Mutating a nanobody against an archaeal S-layer protein

The starting design is a 122-residue nanobody (VHH), modelled against a mostly loop-built surface of the S-layer protein outer domain-containing protein from a Euryarchaeota archaeon. All structures and outcomes here are computed predictions, untested by experiment.

Target sequence: MPHAGVVARFLEEFTRDGVFDGSIVVGSPYTHGPFNTTARDSPYAVELGFFLGRLFAPRKDLIVRLDTEVKARGAGKEDMILVGGPVANIIAMDLNPHLAVNFDWKQVWRMESSRTGRPYADEQVGLIAKVPNPWNPKKVVVSLSGLHATGTMAAILGLTRQADEVLDGYRSGEEFYRVVAGQDRDGDGRPDAVSILE

Starting design: QVQLVESGGGLVQAGASLRLSCAASGSISSVTLLVMGWYRQAPGKQRELVAAIFVVPGSLNYADSVKGRFTISRDRAKNMVYLQMNSLKPEDTAVYYCNFLYSYNKKREESWGQGTQVTVSS

Folding the sequences together gives this model.
């Protein structure tokens, strides 16, 4: 399976005896959060789940959680994959101040990188990040997010289809940031690849 | 790889302040620091996170029970981490532990100090 080894190493904290040990946290399909919005990128977690099924043994219980469910229980203290940015996912909102590449909405909705000083505003821009869980630092949070749903999809495509390039430079046990942009490399009118922005 | 020694604990009355210090030594330049924090453990309870510094991007996190009263800070040059504890309450009574989470040789590791007792009388 292409990319499986690289992604398995990137997600090594999510493995217990070959089984996925953590949660995938998606935005609630109902209006919620401080922006009073509906998550439109949560269905892309289906693509992620299908890919992860090749890395982990089957599990008896549901691994997907709604952000509102996690918030109601006092924040996530487990290893988590967050799908969606702060507007669509309230756990991603709580994570945002702890990211060196994060979302800003004080004046204009954009992604800002304290690593490079570069802002990003294109709707196809996505983020793949791995950081210590702010609520339980012994655990990790992986963020697959974007300025818009298309950026979130780009993050997922980058991880699932271009992991060798997208995860280049990741070192086990360390934090990681990758900014990508969705592309239509084969000209069929649909995004099918990503390019590396940082 | 990293050794930690806490100091600054003691017996105080409710409403008082204390400042805890954590001195780090050892092979600090050989590791990639990720998180520096304070935990506490009251008798019969589990150890809990009190405050943490996330080295990148330098953000801070606090337990809800201490927000507005406790402040975590560091002196990078001296390899020191501090916890300023104001408006102390009897429920803050615990052994306080310094913890560094870091990456060494492609593996996440942590170091703990021995702890310092804080006792807050009513």
């Amino acid at each position: 399976m292409p990319h499986a080894g690289v992604v398995a190493r990137f997600l090594e904290e999510f493995t217990r005896d070959g089984v996925f040990d953590g949660s995938i946290v998606v935005g609630s399909p109902y209006t919620h959060g401080p922006f009073n919005t509906t998550a439109r990128d949560s269905p892309y977690a289906v693509e992620l789940g299908f890919f992860l099924g090749r890395l982990f043994a089957p599990r008896k219980d549901l691994i997907v959680r709604l952000d509102t469910e996690v918030k109601a229980r006092g924040a996530g203290k487990e290893d988590m994959i967050l799908v969606g940015g702060p507007v669509a996912n309230i756990i991603a909102m709580d994570l945002n101040p702890h990211l060196a590449v994060n979302f800003d909405w004080k004046q204009v909705w954009r992604m800002e990188s304290s690593r490079t000083g570069r802002p990003y505003a294109d709707e196809q821009v996505g983020l793949i990040a791995k950081v210590p869980n702010p609520w339980n630092p012994k655990k990790v949070v992986v963020s697959l997010s974007g300025l818009h749903a298309t950026g979130t999809m780009a993050a997922i495509l980058g991880l699932t289809r271009q992991a060798d390039e997208v995860l280049d430079g990741y070192r086990s046990g360390e934090e990681f940031y990758r900014v990508v942009a969705g592309q239509d490399r084969d000209g069929d009118g649909r995004p099918d690849a990503v390019s590396i922005l940082e | 790889q990293v050794q930690l020694v806490e100091s600054g604990g003691g017996l105080v009355q409710a409403g008082a302040s204390l400042r805890l210090s954590c001195a780090a030594s050892g092979s600090i330049s050989s590791v990639t620091l990720l998180v520096m924090g304070w935990y506490r453990q009251a008798p019969g309870k589990q150890r809990e996170l009190v405050a943490a510094i996330f080295v990148v991007p330098g953000s801070l996190n606090y337990a809800d029970s201490v927000k507005g009263r406790f402040t975590i800070s560091r002196d990078r040059a001296k390899n020191m981490v501090y916890l300023q504890m104001n408006s102390l309450k009897p429920e803050d009574t615990a052994v306080y532990y310094c913890n560094f989470l870091y990456s060494y040789n492609k593996k996440r590791e942590e170091s703990w100090g021995q702890g310092t007792q804080v006792t807050v009388s009513s």

Numbering runs sequentially along each chain and follows no antibody scheme. The binder's Val35, Leu49, Phe54 and Leu101 gather around target Pro137, and Phe54 also meets target Pro132 and Pro134. In CDR2, Ser59 hydrogen bonds to target His98, and Asn61 to the backbone of target Pro134. In CDR3, Arg108 hydrogen bonds to the backbone of target Lys138, whose side chain forms a salt bridge with binder Glu110. Each variant is made from and compared with the current lead, initially this design, and every mutation is in the binder.

1. What does Thr32Ile/Arg108Gln/Glu110Arg do? Prediction: It is severely damaging, and the binder can no longer be placed reliably. Thr32 in CDR1 only grazes target Glu174, but Arg108 and Glu110 both hold target Lys138. Putting a positive charge at 110, opposite that lysine, is a plausible cause, though the three effects cannot be separated.

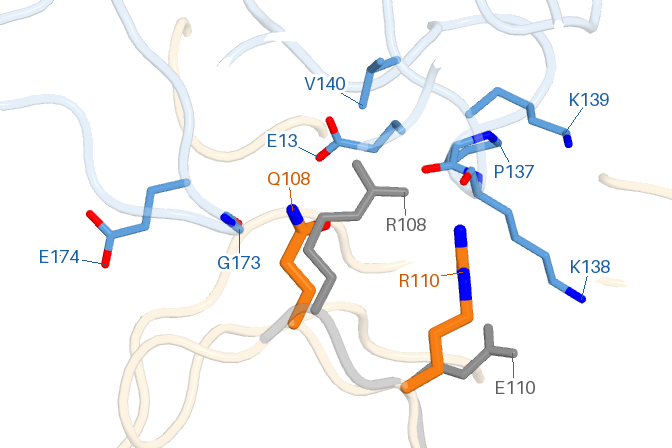
Arg108Gln and Glu110Arg near target Lys138 and Gly173, with old side chains gray, new ones orange and target residues blue. The close-ups each come from a single predicted structure, whose polar contacts are dashed; the text goes by what most predictions agree on, which may be fewer bonds.

2. How does Thr32Ile/Ser59Asp/Leu60Ser fare? Prediction: The modelled interaction gets much weaker, with no settled binding position. Of the original residues, Ser59 does most, touching and hydrogen bonding to target His98, which Leu60 merely brushes. Aspartate may disturb that bond, but either accompanying mutation could contribute.

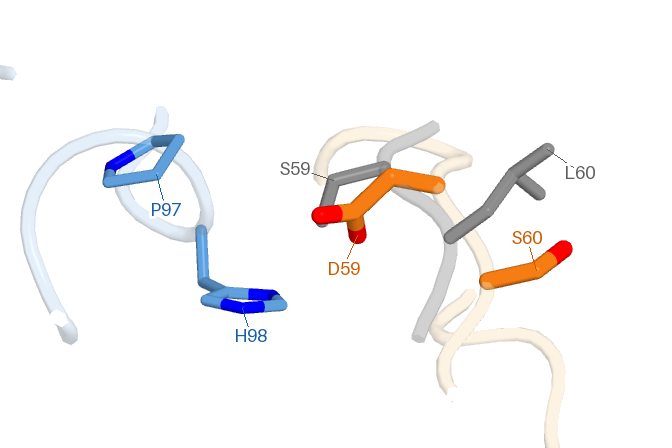
Ser59Asp and Leu60Ser with target Pro97 and His98.

3. What follows from Leu101Met? Prediction: The variant is expected to bind far more weakly. Leu101 in CDR3 rests against target Pro137, whereas methionine yields no dependable complex. Both are hydrophobic, which suggests that leucine's branched shape matters against the proline ring.

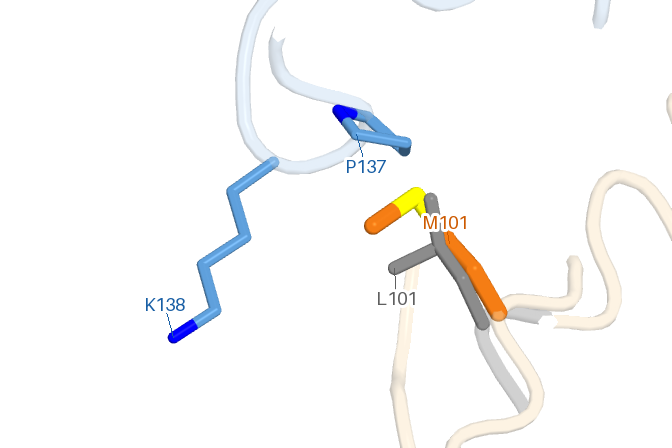
Leu101Met with target Pro137 and Lys138.

4. What about Leu34Val/Lys106Gln/Arg108Gln? Prediction: The combination is highly damaging and leaves the binder's position uncertain. In the current lead, Leu34 in CDR1 lies against target Glu175, Lys106 skims target Ser172 and Gly173, and Arg108 bonds to the target backbone. Shorter side chains and the loss of two positive charges near an acidic loop could both play a part.

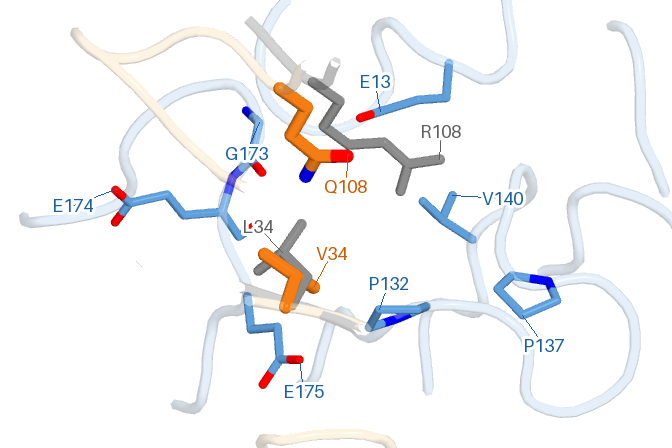
Arg108Gln and Leu34Val with target Pro137, Gly173 and Glu175.

5. What happens with Val56Lys? Prediction: The modelled interaction gets stronger, and this variant becomes the current lead. Valine at this CDR2 position makes only glancing contact with target His98, Ala100 and Glu175, while lysine settles against target Ala100, Glu175 and Tyr177. Binder Pro57 gives up its own contact with that alanine. Lysine's reach probably helps, and its charge may suit the glutamate, although no salt bridge appears.

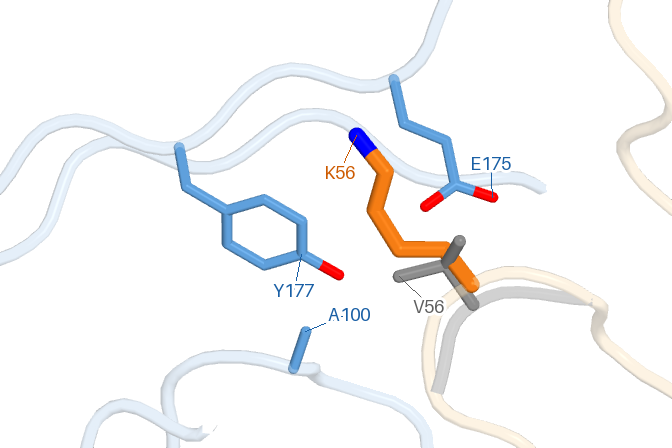
Val56Lys with target Ala100, Glu175 and Tyr177.

6. What is the effect of Ser59Asn? Prediction: It is very damaging. Serine hydrogen bonds to target His98, but with asparagine no reliable interface forms. Asparagine can also make hydrogen bonds, so the likely problem is the size or geometry of its amide.

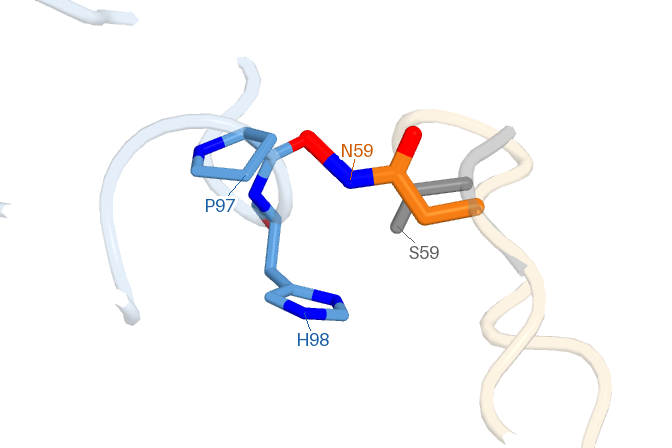
Ser59Asn with target Pro97 and His98.

7. How does Ser59Thr compare? Prediction: Computed binding is far weaker, with no clear placement on the target. Threonine keeps the hydroxyl that serine offers target His98 and adds just a methyl group. That branch may crowd the histidine or turn the hydroxyl away.

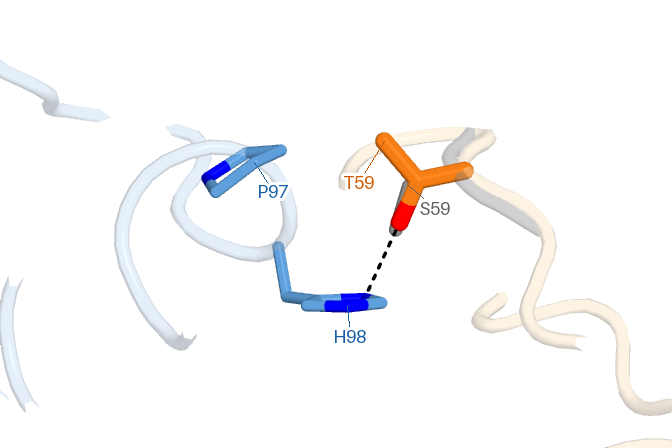
Ser59Thr with target Pro97 and His98.

8. What does Leu60Gln/Asn61Ile/Arg108Thr do? Prediction: The modelled interaction weakens sharply and loses its defined arrangement. In the current lead, Asn61 bonds to the backbone of target Pro134, while Arg108 now bonds to that of target Pro137 and touches target Val140 and Gly173. Isoleucine's side chain cannot hydrogen bond, and threonine lacks arginine's reach. These losses probably outweigh the change at peripheral Leu60.

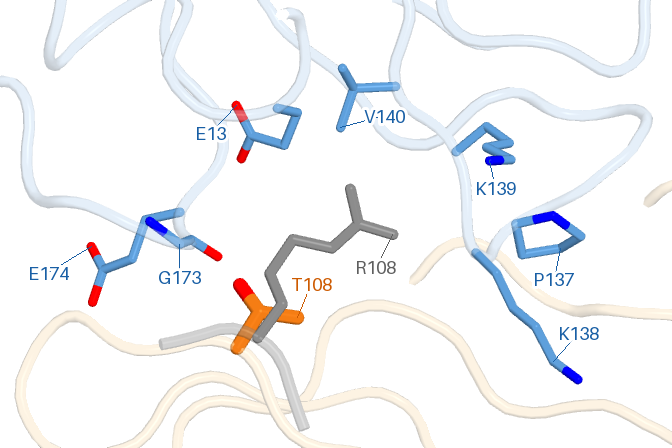
Arg108Thr with target Pro137, Val140 and Gly173.

9. What follows from Leu60Ile? Prediction: It is tolerated, with no clear gain, and is not carried forward. Leucine and isoleucine both just brush target His98, so rearranging the branch probably matters little at this edge of the interface.

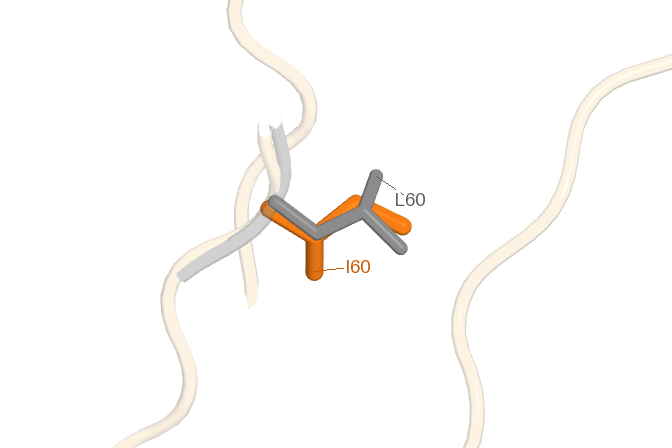
Leu60Ile, with no target residue near enough to be drawn.

10. How does Leu101Glu fare? Prediction: The variant is expected to bind much more weakly. Leucine gives target Pro137 a nonpolar partner, and with glutamate no trustworthy complex emerges. Shielding a carboxylate from water against a proline is likely costly, even with target Lys138 nearby.

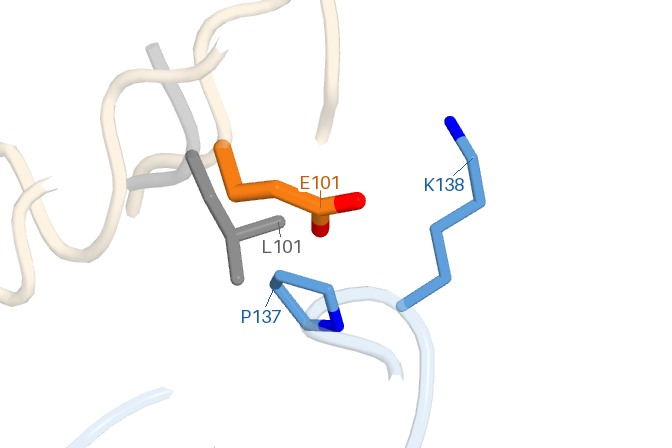
Leu101Glu with target Pro137 and Lys138.

11. What happens with Leu60Phe/Ser103Asn/Glu110Lys? Prediction: Together they are severely damaging, leaving the binding position unresolved. In the current lead, Ser103 sits against target Gly173 and Glu110 pairs with target Lys138. Lysine would turn that attraction into repulsion, asparagine may crowd the glycine, and phenylalanine adds bulk near target His98. The share of each is unknown.

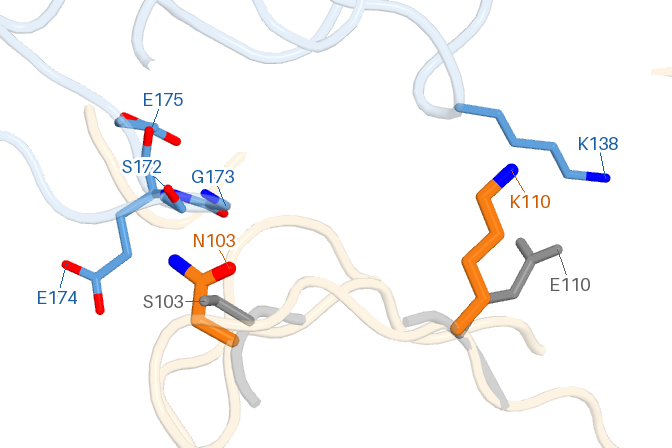
Ser103Asn and Glu110Lys with target Lys138, Gly173 and Glu174.

12. What about Leu101Val/Ser103Asn/Glu110Trp? Prediction: The modelled interaction gets far weaker, and its contacts cannot be established. Three CDR3 contacts are altered at once. Valine may fall short of target Pro137, asparagine may be too large beside target Gly173, and tryptophan cannot form the salt bridge to target Lys138.

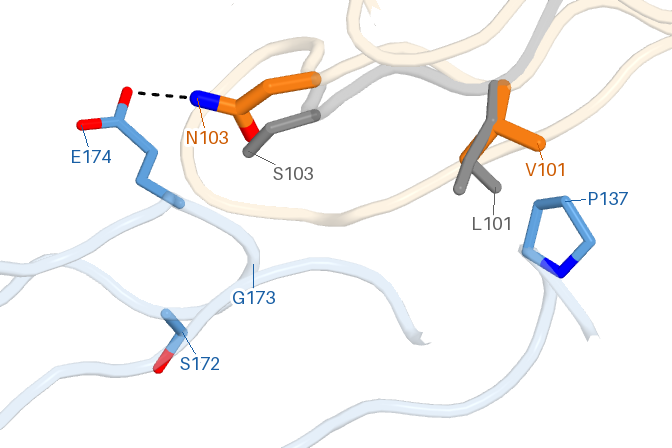
Ser103Asn and Leu101Val with target Pro137 and Gly173.

13. What is the effect of Pro57Ser? Prediction: It is advantageous and joins Val56Lys in the current lead. Serine keeps proline's contacts with target His98 and Leu99 and adds a hydrogen bond to the histidine's backbone. Proline has no hydrogen to donate, so the new bond plausibly explains the gain, even though binder Leu34 loses its contact with target Glu175.

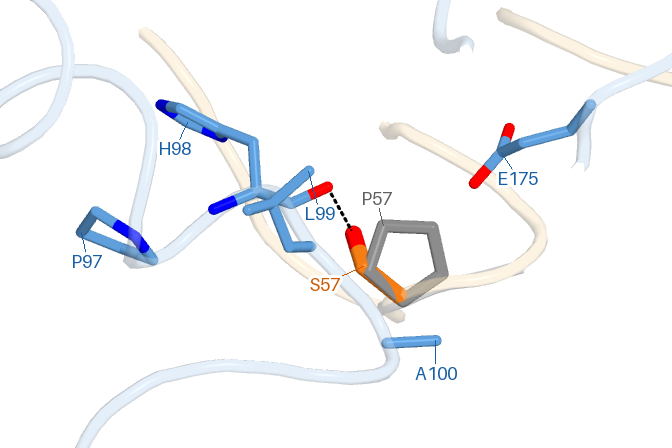
Pro57Ser with target His98, Leu99 and Ala100.

14. How does Ser59Asn behave with Ser57 in place? Prediction: Computed binding is again much weaker. Ser59 still bonds to target His98 in the current lead, and asparagine still leaves the complex undefined. The neighbouring hydrogen bond apparently cannot compensate.

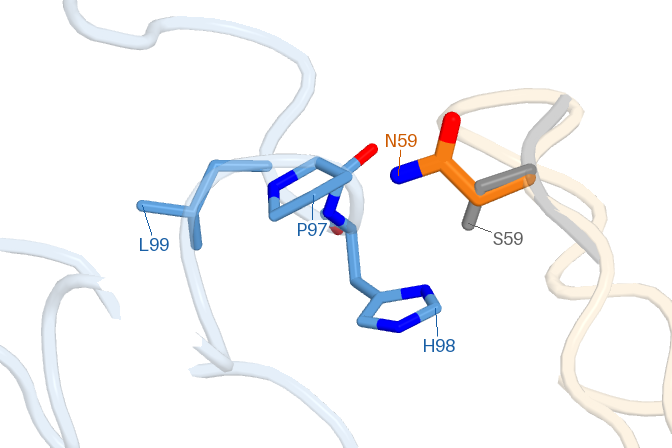
Ser59Asn with target Pro97, His98 and Leu99.

15. What does Leu33Ile do? Prediction: The modelled interaction is essentially unchanged, and the current lead keeps leucine. Neither side chain at this CDR1 position makes lasting contact with the target, which fits a neutral result.

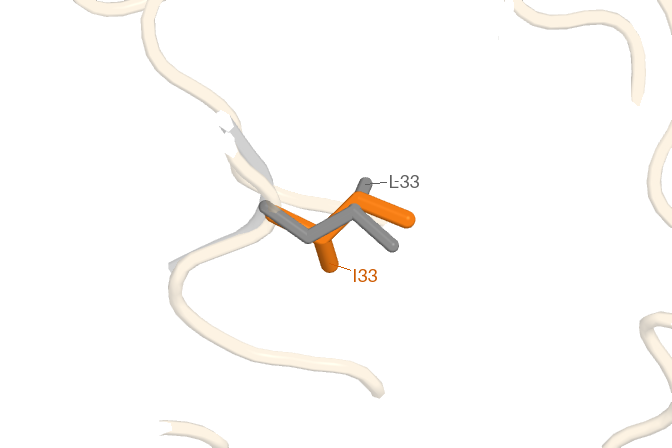
Leu33Ile, with no target residue close enough to show.

16. How does Leu60Met/Ser103Ala/Lys106Gly fare? Prediction: The variant is expected to bind more tightly and becomes the current lead. Ala103 keeps the contact with target Gly173 and adds target Glu174. Gly106 skims target Ser172 and Gly173, as lysine does, and now also target Glu12, while Met60 only grazes target His98, like leucine. Smaller side chains may let CDR3 sit closer, but no single mutation can be credited.

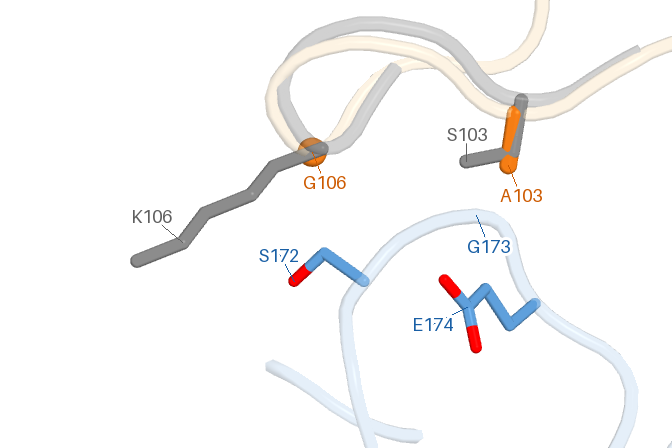
Ser103Ala and Lys106Gly with target Ser172, Gly173 and Glu174.

17. What follows from Leu101Phe? Prediction: The modelled interaction gets weaker, so leucine stays. Phenylalanine keeps the contact with target Pro137 and adds one with target Lys138, so the contacts alone do not explain the loss. Its ring may simply fit less well than leucine's branched chain.

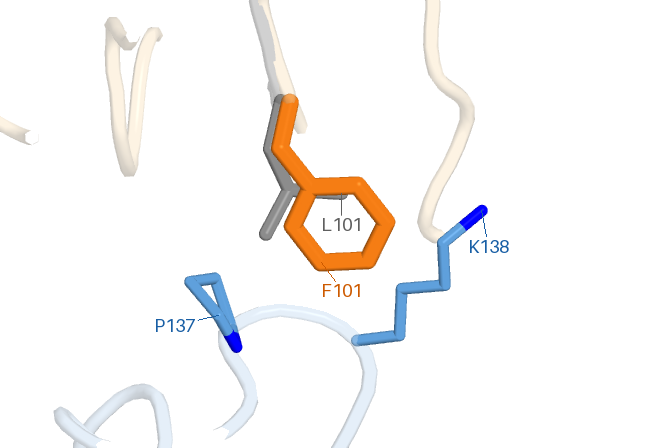
Leu101Phe with target Pro137 and Lys138.

The best design overall is variant 16, carrying Val56Lys/Pro57Ser/Leu60Met/Ser103Ala/Lys106Gly. It has a confidently modelled interface and is predicted to bind far more tightly than the starting design.

Final design: QVQLVESGGGLVQAGASLRLSCAASGSISSVTLLVMGWYRQAPGKQRELVAAIFVKSGSMNYADSVKGRFTISRDRAKNMVYLQMNSLKPEDTAVYYCNFLYAYNGKREESWGQGTQVTVSS

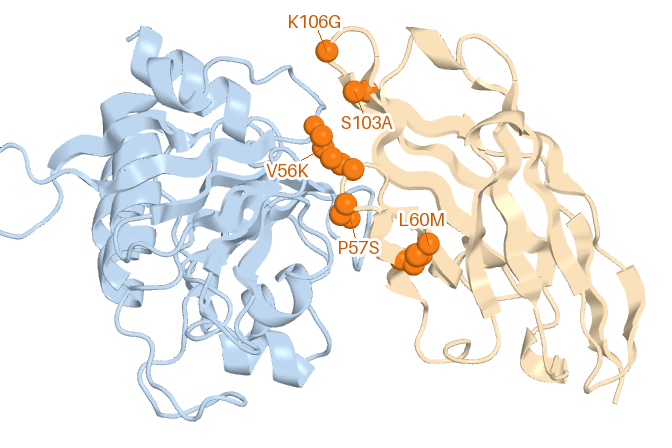
The whole final complex, with the target pale blue, the binder pale orange and side chains that differ from the start as orange spheres.

What does this target want from a binder? The predictions favor a nonpolar patch over target Pro132, Pro134 and Pro137, supplied by binder Val35, Phe54, Leu101 and the framework residue Leu49. At 101 they prefer leucine to methionine, glutamate and phenylalanine. Beside target His98 they favor small hydrogen-bonding side chains, binder Ser57 and Ser59, and at 59 even threonine is highly damaging.

Along the target's acidic loop, the predictions favor a long, positive Lys56 against target Glu175. Small residues at binder 103 and 106 also appear to suit this loop, though they arrive together with Met60. Other polar contacts complete the final interface: binder Thr32 hydrogen bonds to target Glu174, binder Asn61 and Arg108 bond to the target backbone at Pro134 and Pro137, and binder Glu110 pairs with target Lys138. These four binder residues are mutated only in combinations, all damaging, so their individual importance is inferred.

The predictions argue against enlarging Ser59, replacing Leu101 and, less directly, shortening Arg108 or removing the negative charge at 110. Exchanging leucine for isoleucine at binder 33 or 60 is tolerated but offers no predicted gain.